Client: The target is a bacterial NYN domain-containing protein, possibly just one domain of it: MQIDKMGENKSKIKVYVDGANMFYAQKKLGWSFDWVKIKNKIEYEGELIECRYYTALKEGDEKMQSYLRYLDAVGFLPITKPLKKISEGDSFVYKANFDVEITADILLDKTNIDEIILFSGDSDFQYLLKRLKDAGKKVSIFSSKKTISWELKLVASNIIYFEKIRELIERKQNRPDFSERSVKLH

The starting design is a 65-residue minibinder: QELTEEERAARNMPAAKAMVRRRYPENAAIVISFLNTGDASALNEEHLHVLSPVFGFLFFDADDQ

Here is the predicted structure of the unmutated complex.
């Protein structure tokens, strides 16, 4: 609920998005998000001070670069680092983790804010959540029931499950025929 | 021989642009220009809504083709 003419005590919100975790969540859900709708939902609930989207970026990944420019245009500031190539047998895997960067950005932030929103289900954030609660900070977790860790469920004061708000945030709007059925192998 | 992720993205971008032209003809010029150049300065909210299913296709749906 917004506070209007009686004062300026709107809840001041900062948003932190664990990009890799959100791709994982969308894959497990089987549907994907419209980040414009997500931003609008959050703005309805309070004064949105800043949104950060954390993801690794492999050199030459034009698709991800384009996506990040799109997210920036929506209002999610990309925070990136090089994607690390790690040898695994005769092949390579790419790995990146933003637990430290997100935690540091949250804890070192001097802005006077009322609510932190974290998009992640990663158990590595359990200790951060405990420390923020002890400091009197309101923290809300956006995550999927399919991917949220038990550790986060134990400590989070407020969890918004994507499954419960699907109609508000899903990327489709009665659009036909981008369906998997048209091109899917069985 | 399996395609790399970069090779798949290159195949799937033309399909995404064709979808934009087919489904969103009024928005196609500006949206496709953004996809080609990365320049977001001309995008408005309607274009951002058109781009949402484009990136959904590129990241989640294109592997089914």

How does it sit?

Consultant: The structures and binding effects here are all computed, and would need experiments to confirm them. The binder's third helix supplies most of the interface. Its Leu48, Leu51 and Phe55, with Phe34 from helix 2, gather around target Tyr70. Binder Phe59 and Phe60 lie against the patch around target Phe23, while binder Asp61 and Glu6 form salt bridges with target Arg171 and Lys58, respectively.

Client: What does the substitution H49R do in the binder?

Consultant: Predicted binding is essentially unchanged, so the starting design remains the running best. His49, on helix 3, only grazes target Val36, and arginine finds no lasting partner.

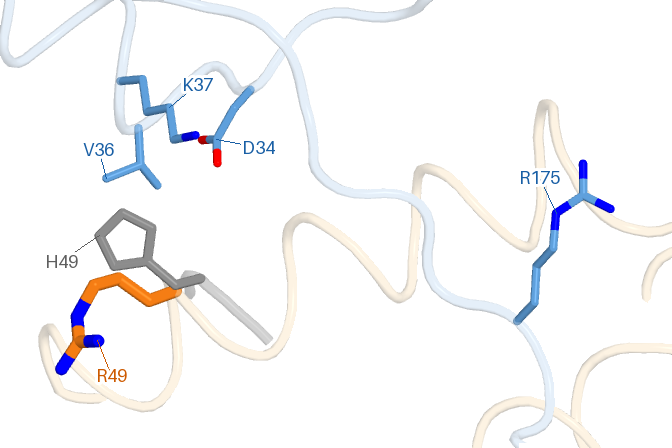
H49R near target Asp34, Val36 and Lys37, with the old side chain gray, the new one orange and target residues blue. Dashes in these pictures mark polar contacts in a single prediction; the text goes by what most predictions agree on, which may be fewer bonds.

Client: What about L51F with F59I?

Consultant: That candidate comes out far behind in the prediction. On helix 3, Leu51 rests on target Tyr70, and Phe59 on target Phe23, Lys63, Met64 and Tyr67. The variant has no reliable pose. Both positions stay hydrophobic, so shape probably matters, but either substitution could be responsible.

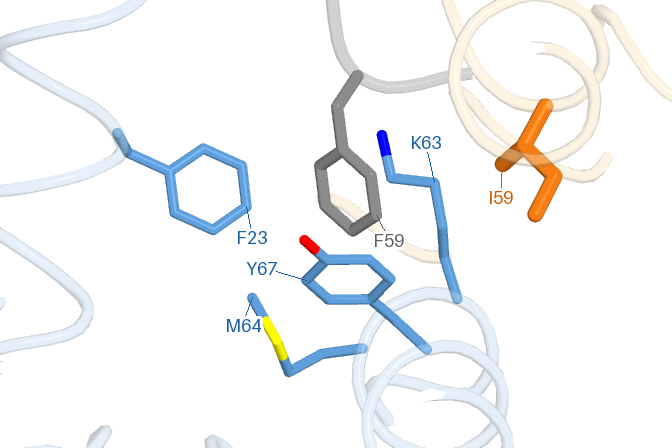
F59I overlaid on the earlier pose, with target Phe23, Lys63, Met64 and Tyr67.

Client: And F55E?

Consultant: Predicted binding is much weaker. The Phe55 ring, on helix 3, lies against target Ser66, Tyr67 and Tyr70, and with glutamate the binder cannot be placed with confidence. Burying a charge against those aromatic rings is probably costly.

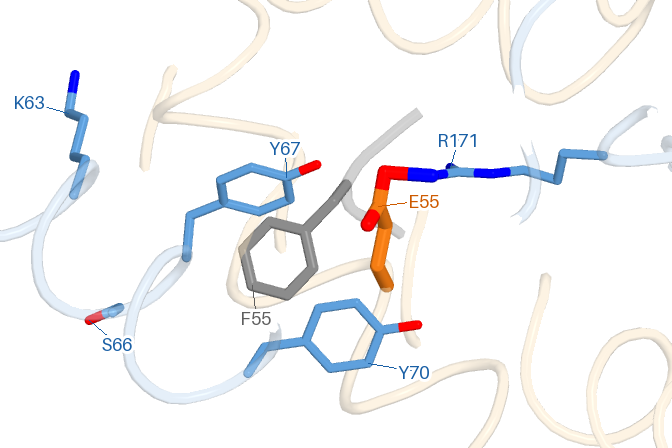
F55E beside target Ser66, Tyr67 and Tyr70.

Client: How does L51P fare?

Consultant: It underperforms badly in silico. Leucine's contact with target Tyr70 gives way to an uncertain binding arrangement. Proline lacks both leucine's reach and a backbone amide hydrogen, so it may disturb helix 3 as well as the packing.

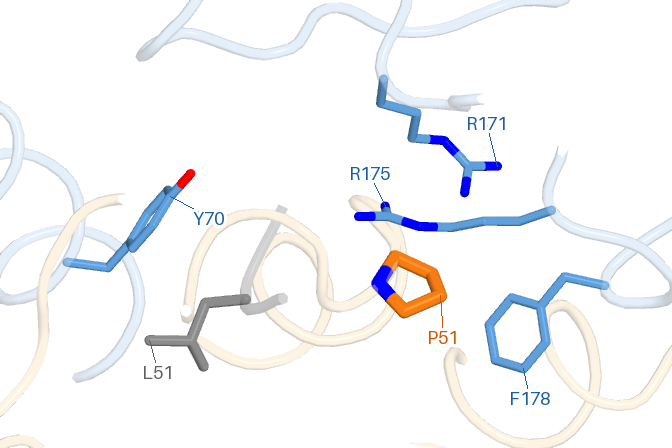
L51P superimposed on the earlier pose, with target Tyr70 and Arg171.

Client: What happens with F57S?

Consultant: The predicted effect is neutral, and the starting design stays. Although on helix 3, Phe57 merely brushes target Arg171, and serine brushes Arg171 and Asn174. This ring seems to contribute little.

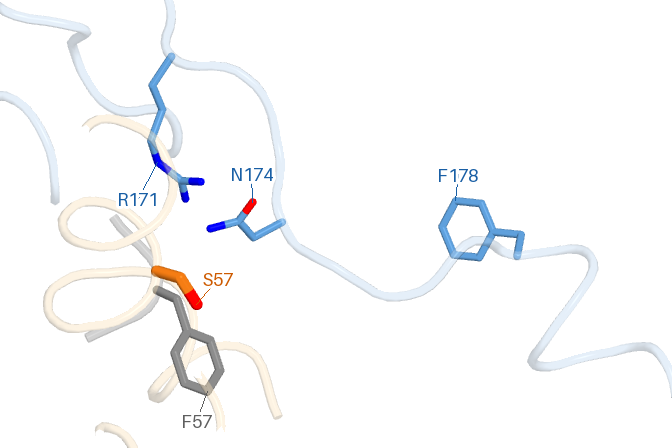
F57S near target Arg171, Asn174 and Phe178.

Client: And L43W?

Consultant: It is predicted to impair binding severely. Leu43, in a binder loop, hardly reaches target Ala73. Tryptophan presses against target Tyr70, but the binder shifts: its Met13 meets target Lys63, and its Leu48 loses a backbone hydrogen bond to Tyr70. The bulky ring may be crowding an occupied patch.

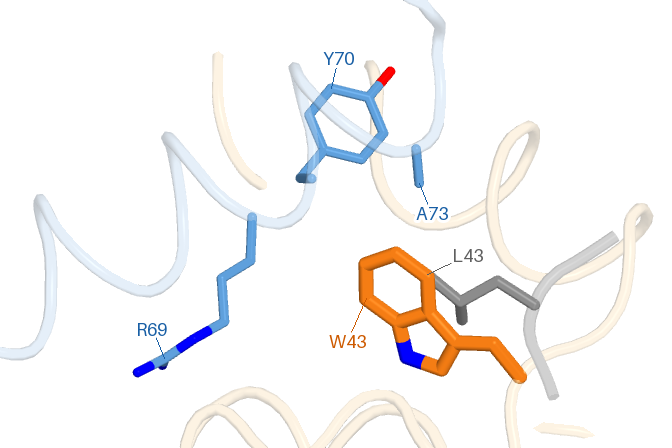
L43W with target Arg69, Tyr70 and Ala73.

Client: What about F34L together with L58P?

Consultant: The predicted effect is strongly negative. Binder Phe34 lies on target Arg69 and Tyr70, while Leu58, on helix 3, meets target Lys63 through packing and a backbone hydrogen bond. No dependable pose emerges for the variant. The lost ring, a proline in the helix, or both could explain it.

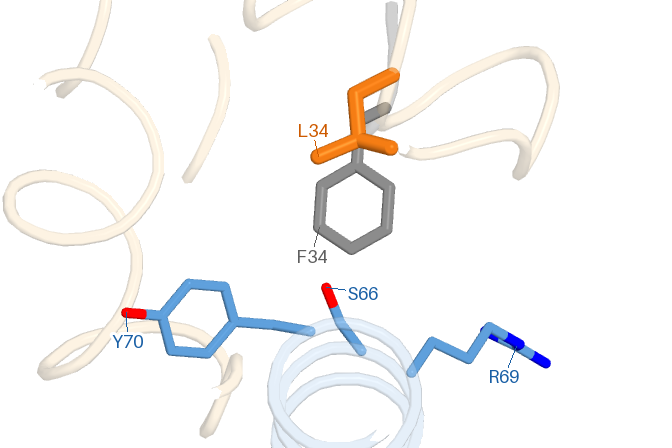
F34L laid over the earlier pose, with target Ser66, Arg69 and Tyr70.

Client: And F34Y with F55S?

Consultant: This candidate falls far behind in the prediction. Both phenylalanines flank target Tyr70, and without them the binder's placement is unresolved. Losing the Phe55 ring is a plausible cause, given F55E, but the tyrosine's effect cannot be separated out.

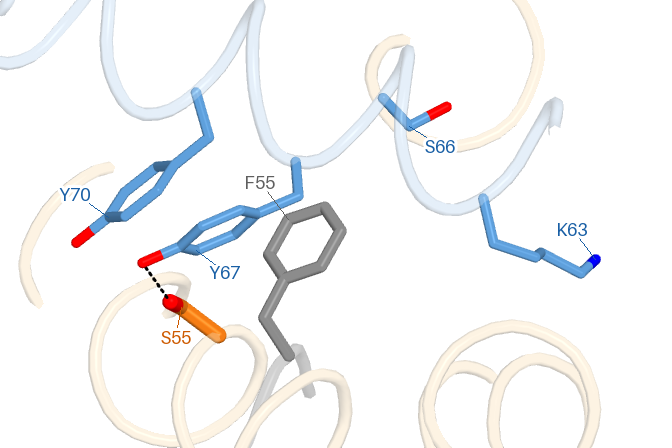
F55S among target Lys63, Ser66, Tyr67 and Tyr70.

Client: What does A15R do?

Consultant: It is predicted to improve binding and becomes the running best. Ala15, on helix 1, has no stable contact, whereas arginine just reaches target Glu180 and Arg181. Binder Ala9 also leaves target Lys63. Attraction to Glu180 may help, but such faint contacts do not really explain the gain.

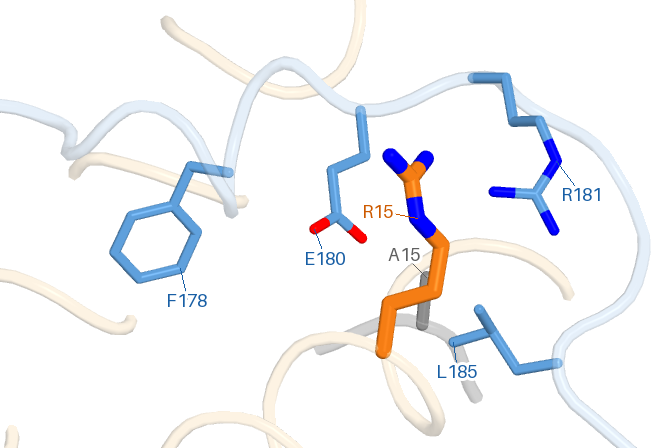
A15R near target Phe178, Glu180 and Arg181.

Client: With Arg15 in place, what about D61G?

Consultant: Predicted binding is far weaker. Asp61, on helix 3, pairs with target Arg171, while glycine holds on to nothing. The binder moves, and a salt bridge from its Glu5 to target Lys63 disappears. The aspartate probably anchors this end, though glycine's flexibility could also hurt.

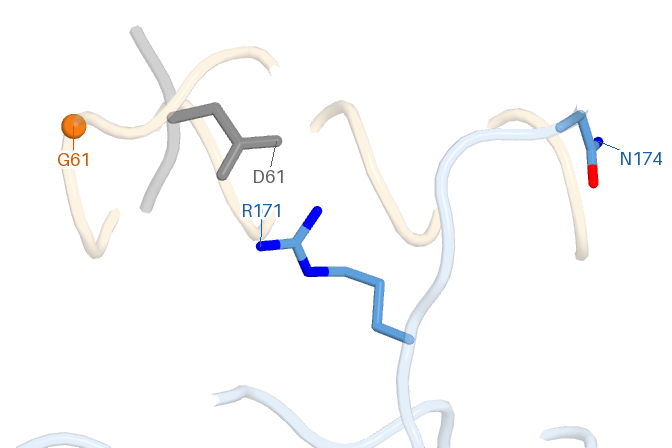
D61G beside target Arg171 and Asn174.

Client: How about F60Y?

Consultant: It underperforms in silico. Phe60, on helix 3, nestles among target Phe23, Gln26, Lys27 and Ser32. Tyrosine hydrogen bonds to Gln26 but gives up packing against Gln26 and Lys27, apparently a poor exchange.

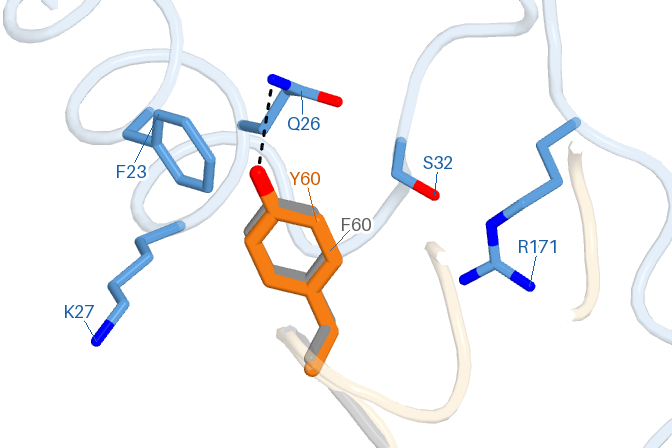
F60Y with target Phe23, Gln26, Lys27 and Ser32.

Client: And S52M?

Consultant: The predicted effect is negative, and large. Ser52, on helix 3, sits against target Asp34, and methionine extends to target Tyr70 and Arg171 as well. Despite that wider reach, a small polar side chain seems better suited to the space beside the aspartate.

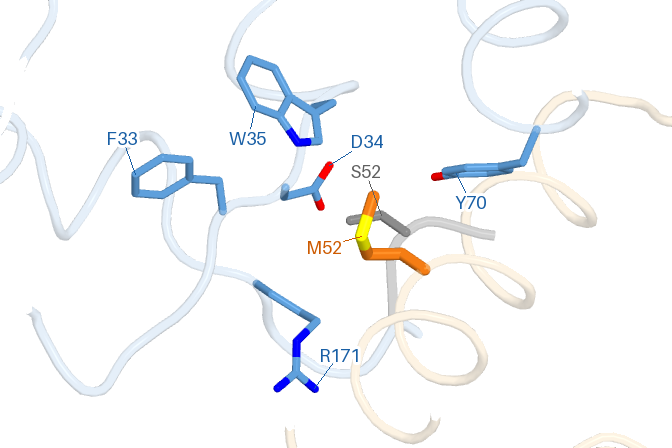
S52M among target Asp34, Tyr70 and Arg171.

Client: What about R23D with P53V?

Consultant: The pair comes out ahead in the prediction and joins Arg15 in the running best. On helix 1, Arg23 pairs with target Asp177, whereas Asp23 engages target Arg175 through a salt bridge, packing and a backbone hydrogen bond. On helix 3, Pro53 skims target Arg171 and Lys172, whereas valine settles against Lys172 and Asn174.

Elsewhere, binder Glu45 and Leu48 gain packing against target Val36, and binder His49 against target Lys37. The binder gives up its Glu5 salt bridge and Leu58 packing with target Lys63, and its Leu48 hydrogen bond to target Tyr70, so these look dispensable. This candidate alone cannot divide the credit.

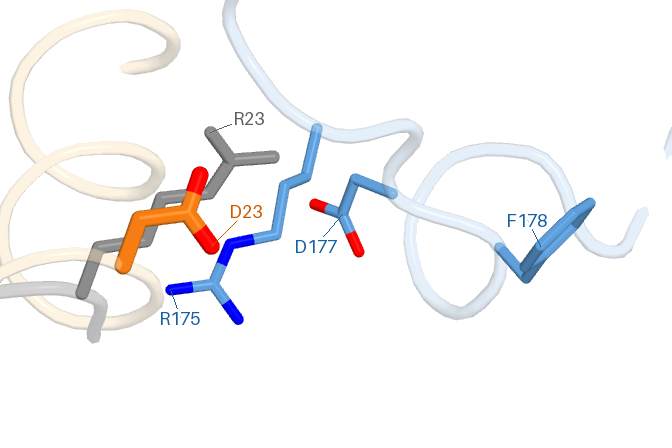
R23D beside target Arg175, Asp177 and Phe178.

Client: From there, what do N27D and V53A do?

Consultant: They come out level in the prediction and are not kept. Position 27, on helix 2, has no persistent contact either way. Ala53 retains target Lys172 but loses Asn174, while binder Tyr24, Glu46 and His49 pick up Lys172, perhaps compensating.

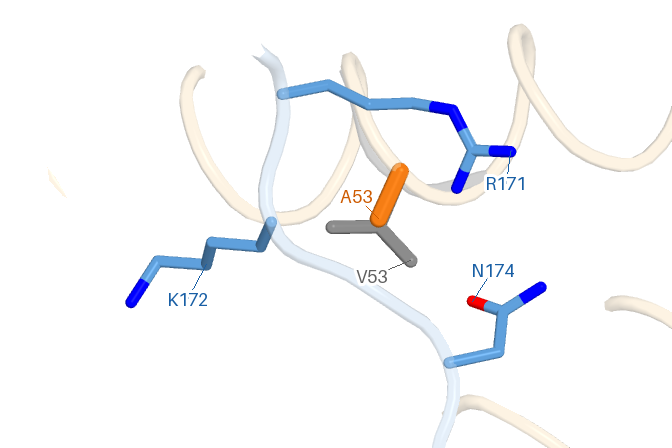
V53A near target Arg171, Lys172 and Asn174.

Client: And G38E?

Consultant: Predicted binding is about the same, so the running best stands. Gly38, in a binder loop, scarcely meets target Arg69. Glutamate lies along target Gln65, Ser66 and Arg69, with a hydrogen bond to Ser66 and a backbone one to Arg69. The contacts do not explain why no benefit follows.

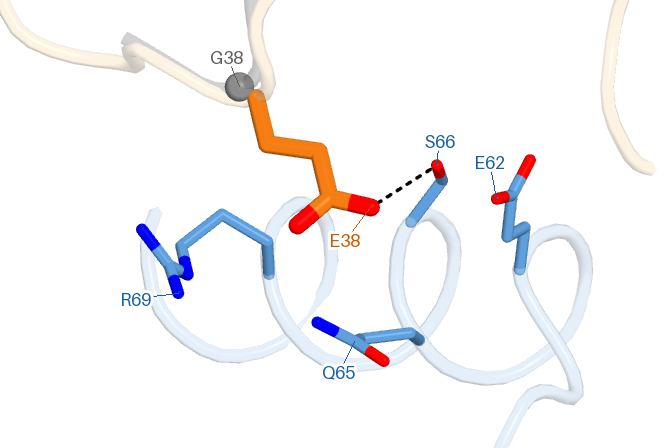
G38E with target Gln65, Ser66 and Arg69.

Client: How do E5L and G56P fare together?

Consultant: They are predicted to impair binding. Position 5, on helix 1, has no stable contact before or after. Gly56, on helix 3, grazes target Ser32 and Arg171, and proline presses against both. Binder Ala9 and Met13 gain target Lys63, but binder Phe60 loses target Lys27 and Ser32, and binder Glu6 nears the like-charged target Asp61. Proline may unsettle Phe60, though its effect is not isolated.

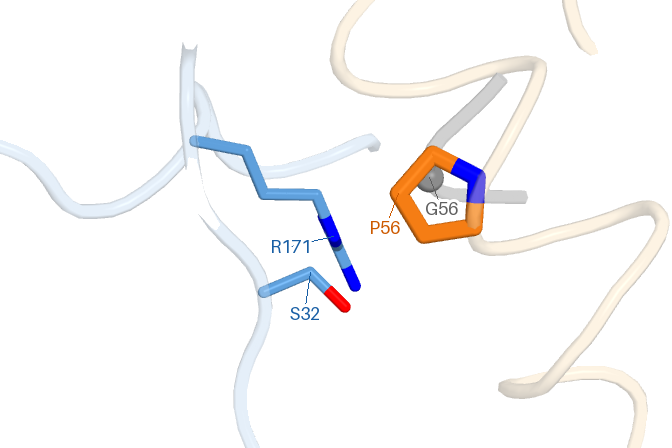
G56P beside target Ser32 and Arg171.

Client: What about R22E with V53P?

Consultant: Predicted binding is weaker. Arg22, on helix 1, hydrogen bonds to the backbone of target Arg175, while glutamate pairs with target Arg181 instead. Returning to proline reduces valine's packing against target Lys172 and Asn174 to light touches. Binder Met19 gains target Phe178 and binder Leu48 recovers its bond to target Tyr70, apparently not enough. Either substitution could be at fault.

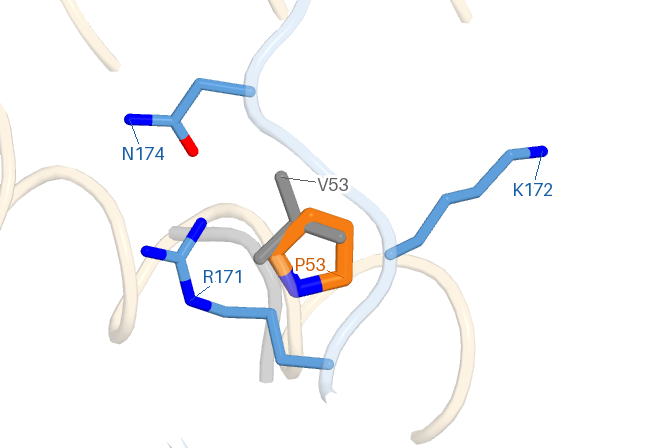
V53P with target Arg171, Lys172 and Asn174.

Client: And E45L with F55I?

Consultant: That candidate underperforms by a wide margin in silico. Glu45, on helix 3, rests on target Val36 and hydrogen bonds to target Asn40, whereas leucine only brushes Val36. Ile55 keeps target Tyr67 and Tyr70 but loses Ser66, while binder Leu58 regains target Lys63. Both the missing hydrogen bond and the missing ring may matter.

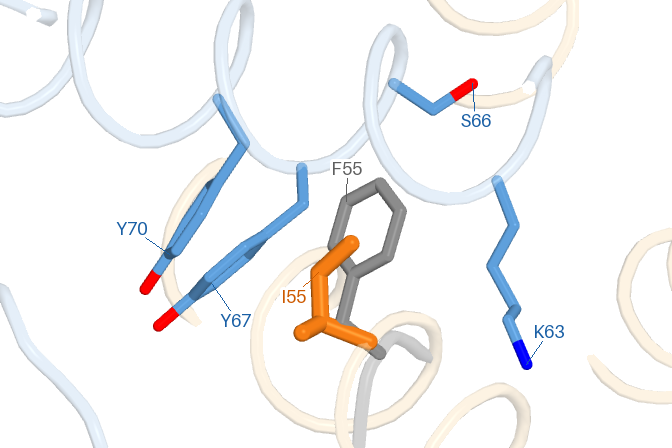
F55I among target Lys63, Ser66, Tyr67 and Tyr70.

Client: Which design ranks best overall?

Consultant: The one carrying A15R, R23D and P53V, which has a confidently modelled interface and much stronger predicted binding than the start: QELTEEERAARNMPRAKAMVRRDYPENAAIVISFLNTGDASALNEEHLHVLSVVFGFLFFDADDQ

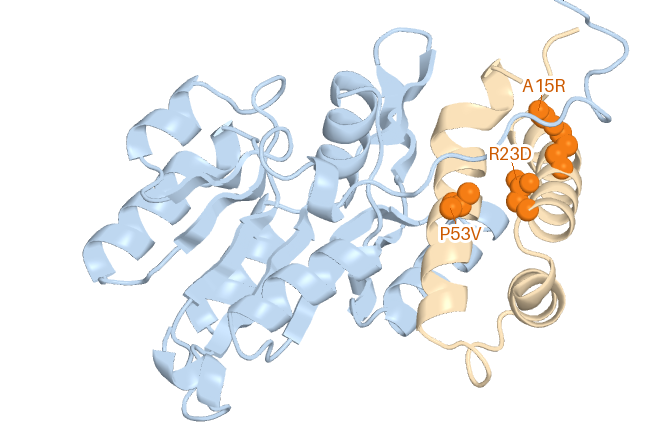
The whole final complex, with the target pale blue, the binder pale orange and the side chains changed by A15R, R23D and P53V as orange spheres.

Client: So what does this target want from a binder?

Consultant: The predictions favor a closely fitted hydrophobic face: binder Phe34, Leu48, Leu51 and Phe55 around target Tyr70, and binder Phe59 and Phe60 by target Phe23. Single substitutions support Leu51, Phe55 and Phe60, while the case for the others rests on contacts or paired changes.

Around that face, they favor an acidic residue at binder position 61 for target Arg171, a small polar one at 52 for target Asp34, and arginine at 15. Binder Asp23 and Val53 are favored together against the target loop from Lys172 to Arg175. The hydrogen bonds from binder Arg22 and Glu45 look worth keeping, with less certainty.

They disfavor charge at binder position 55, proline at 51, tyrosine at 60 and extra bulk at 43 or 52. Prolines at 56 and 58 are suspect too, though seen only in pairs. Added contacts alone do not ensure stronger predicted binding, especially when they disturb the existing fit.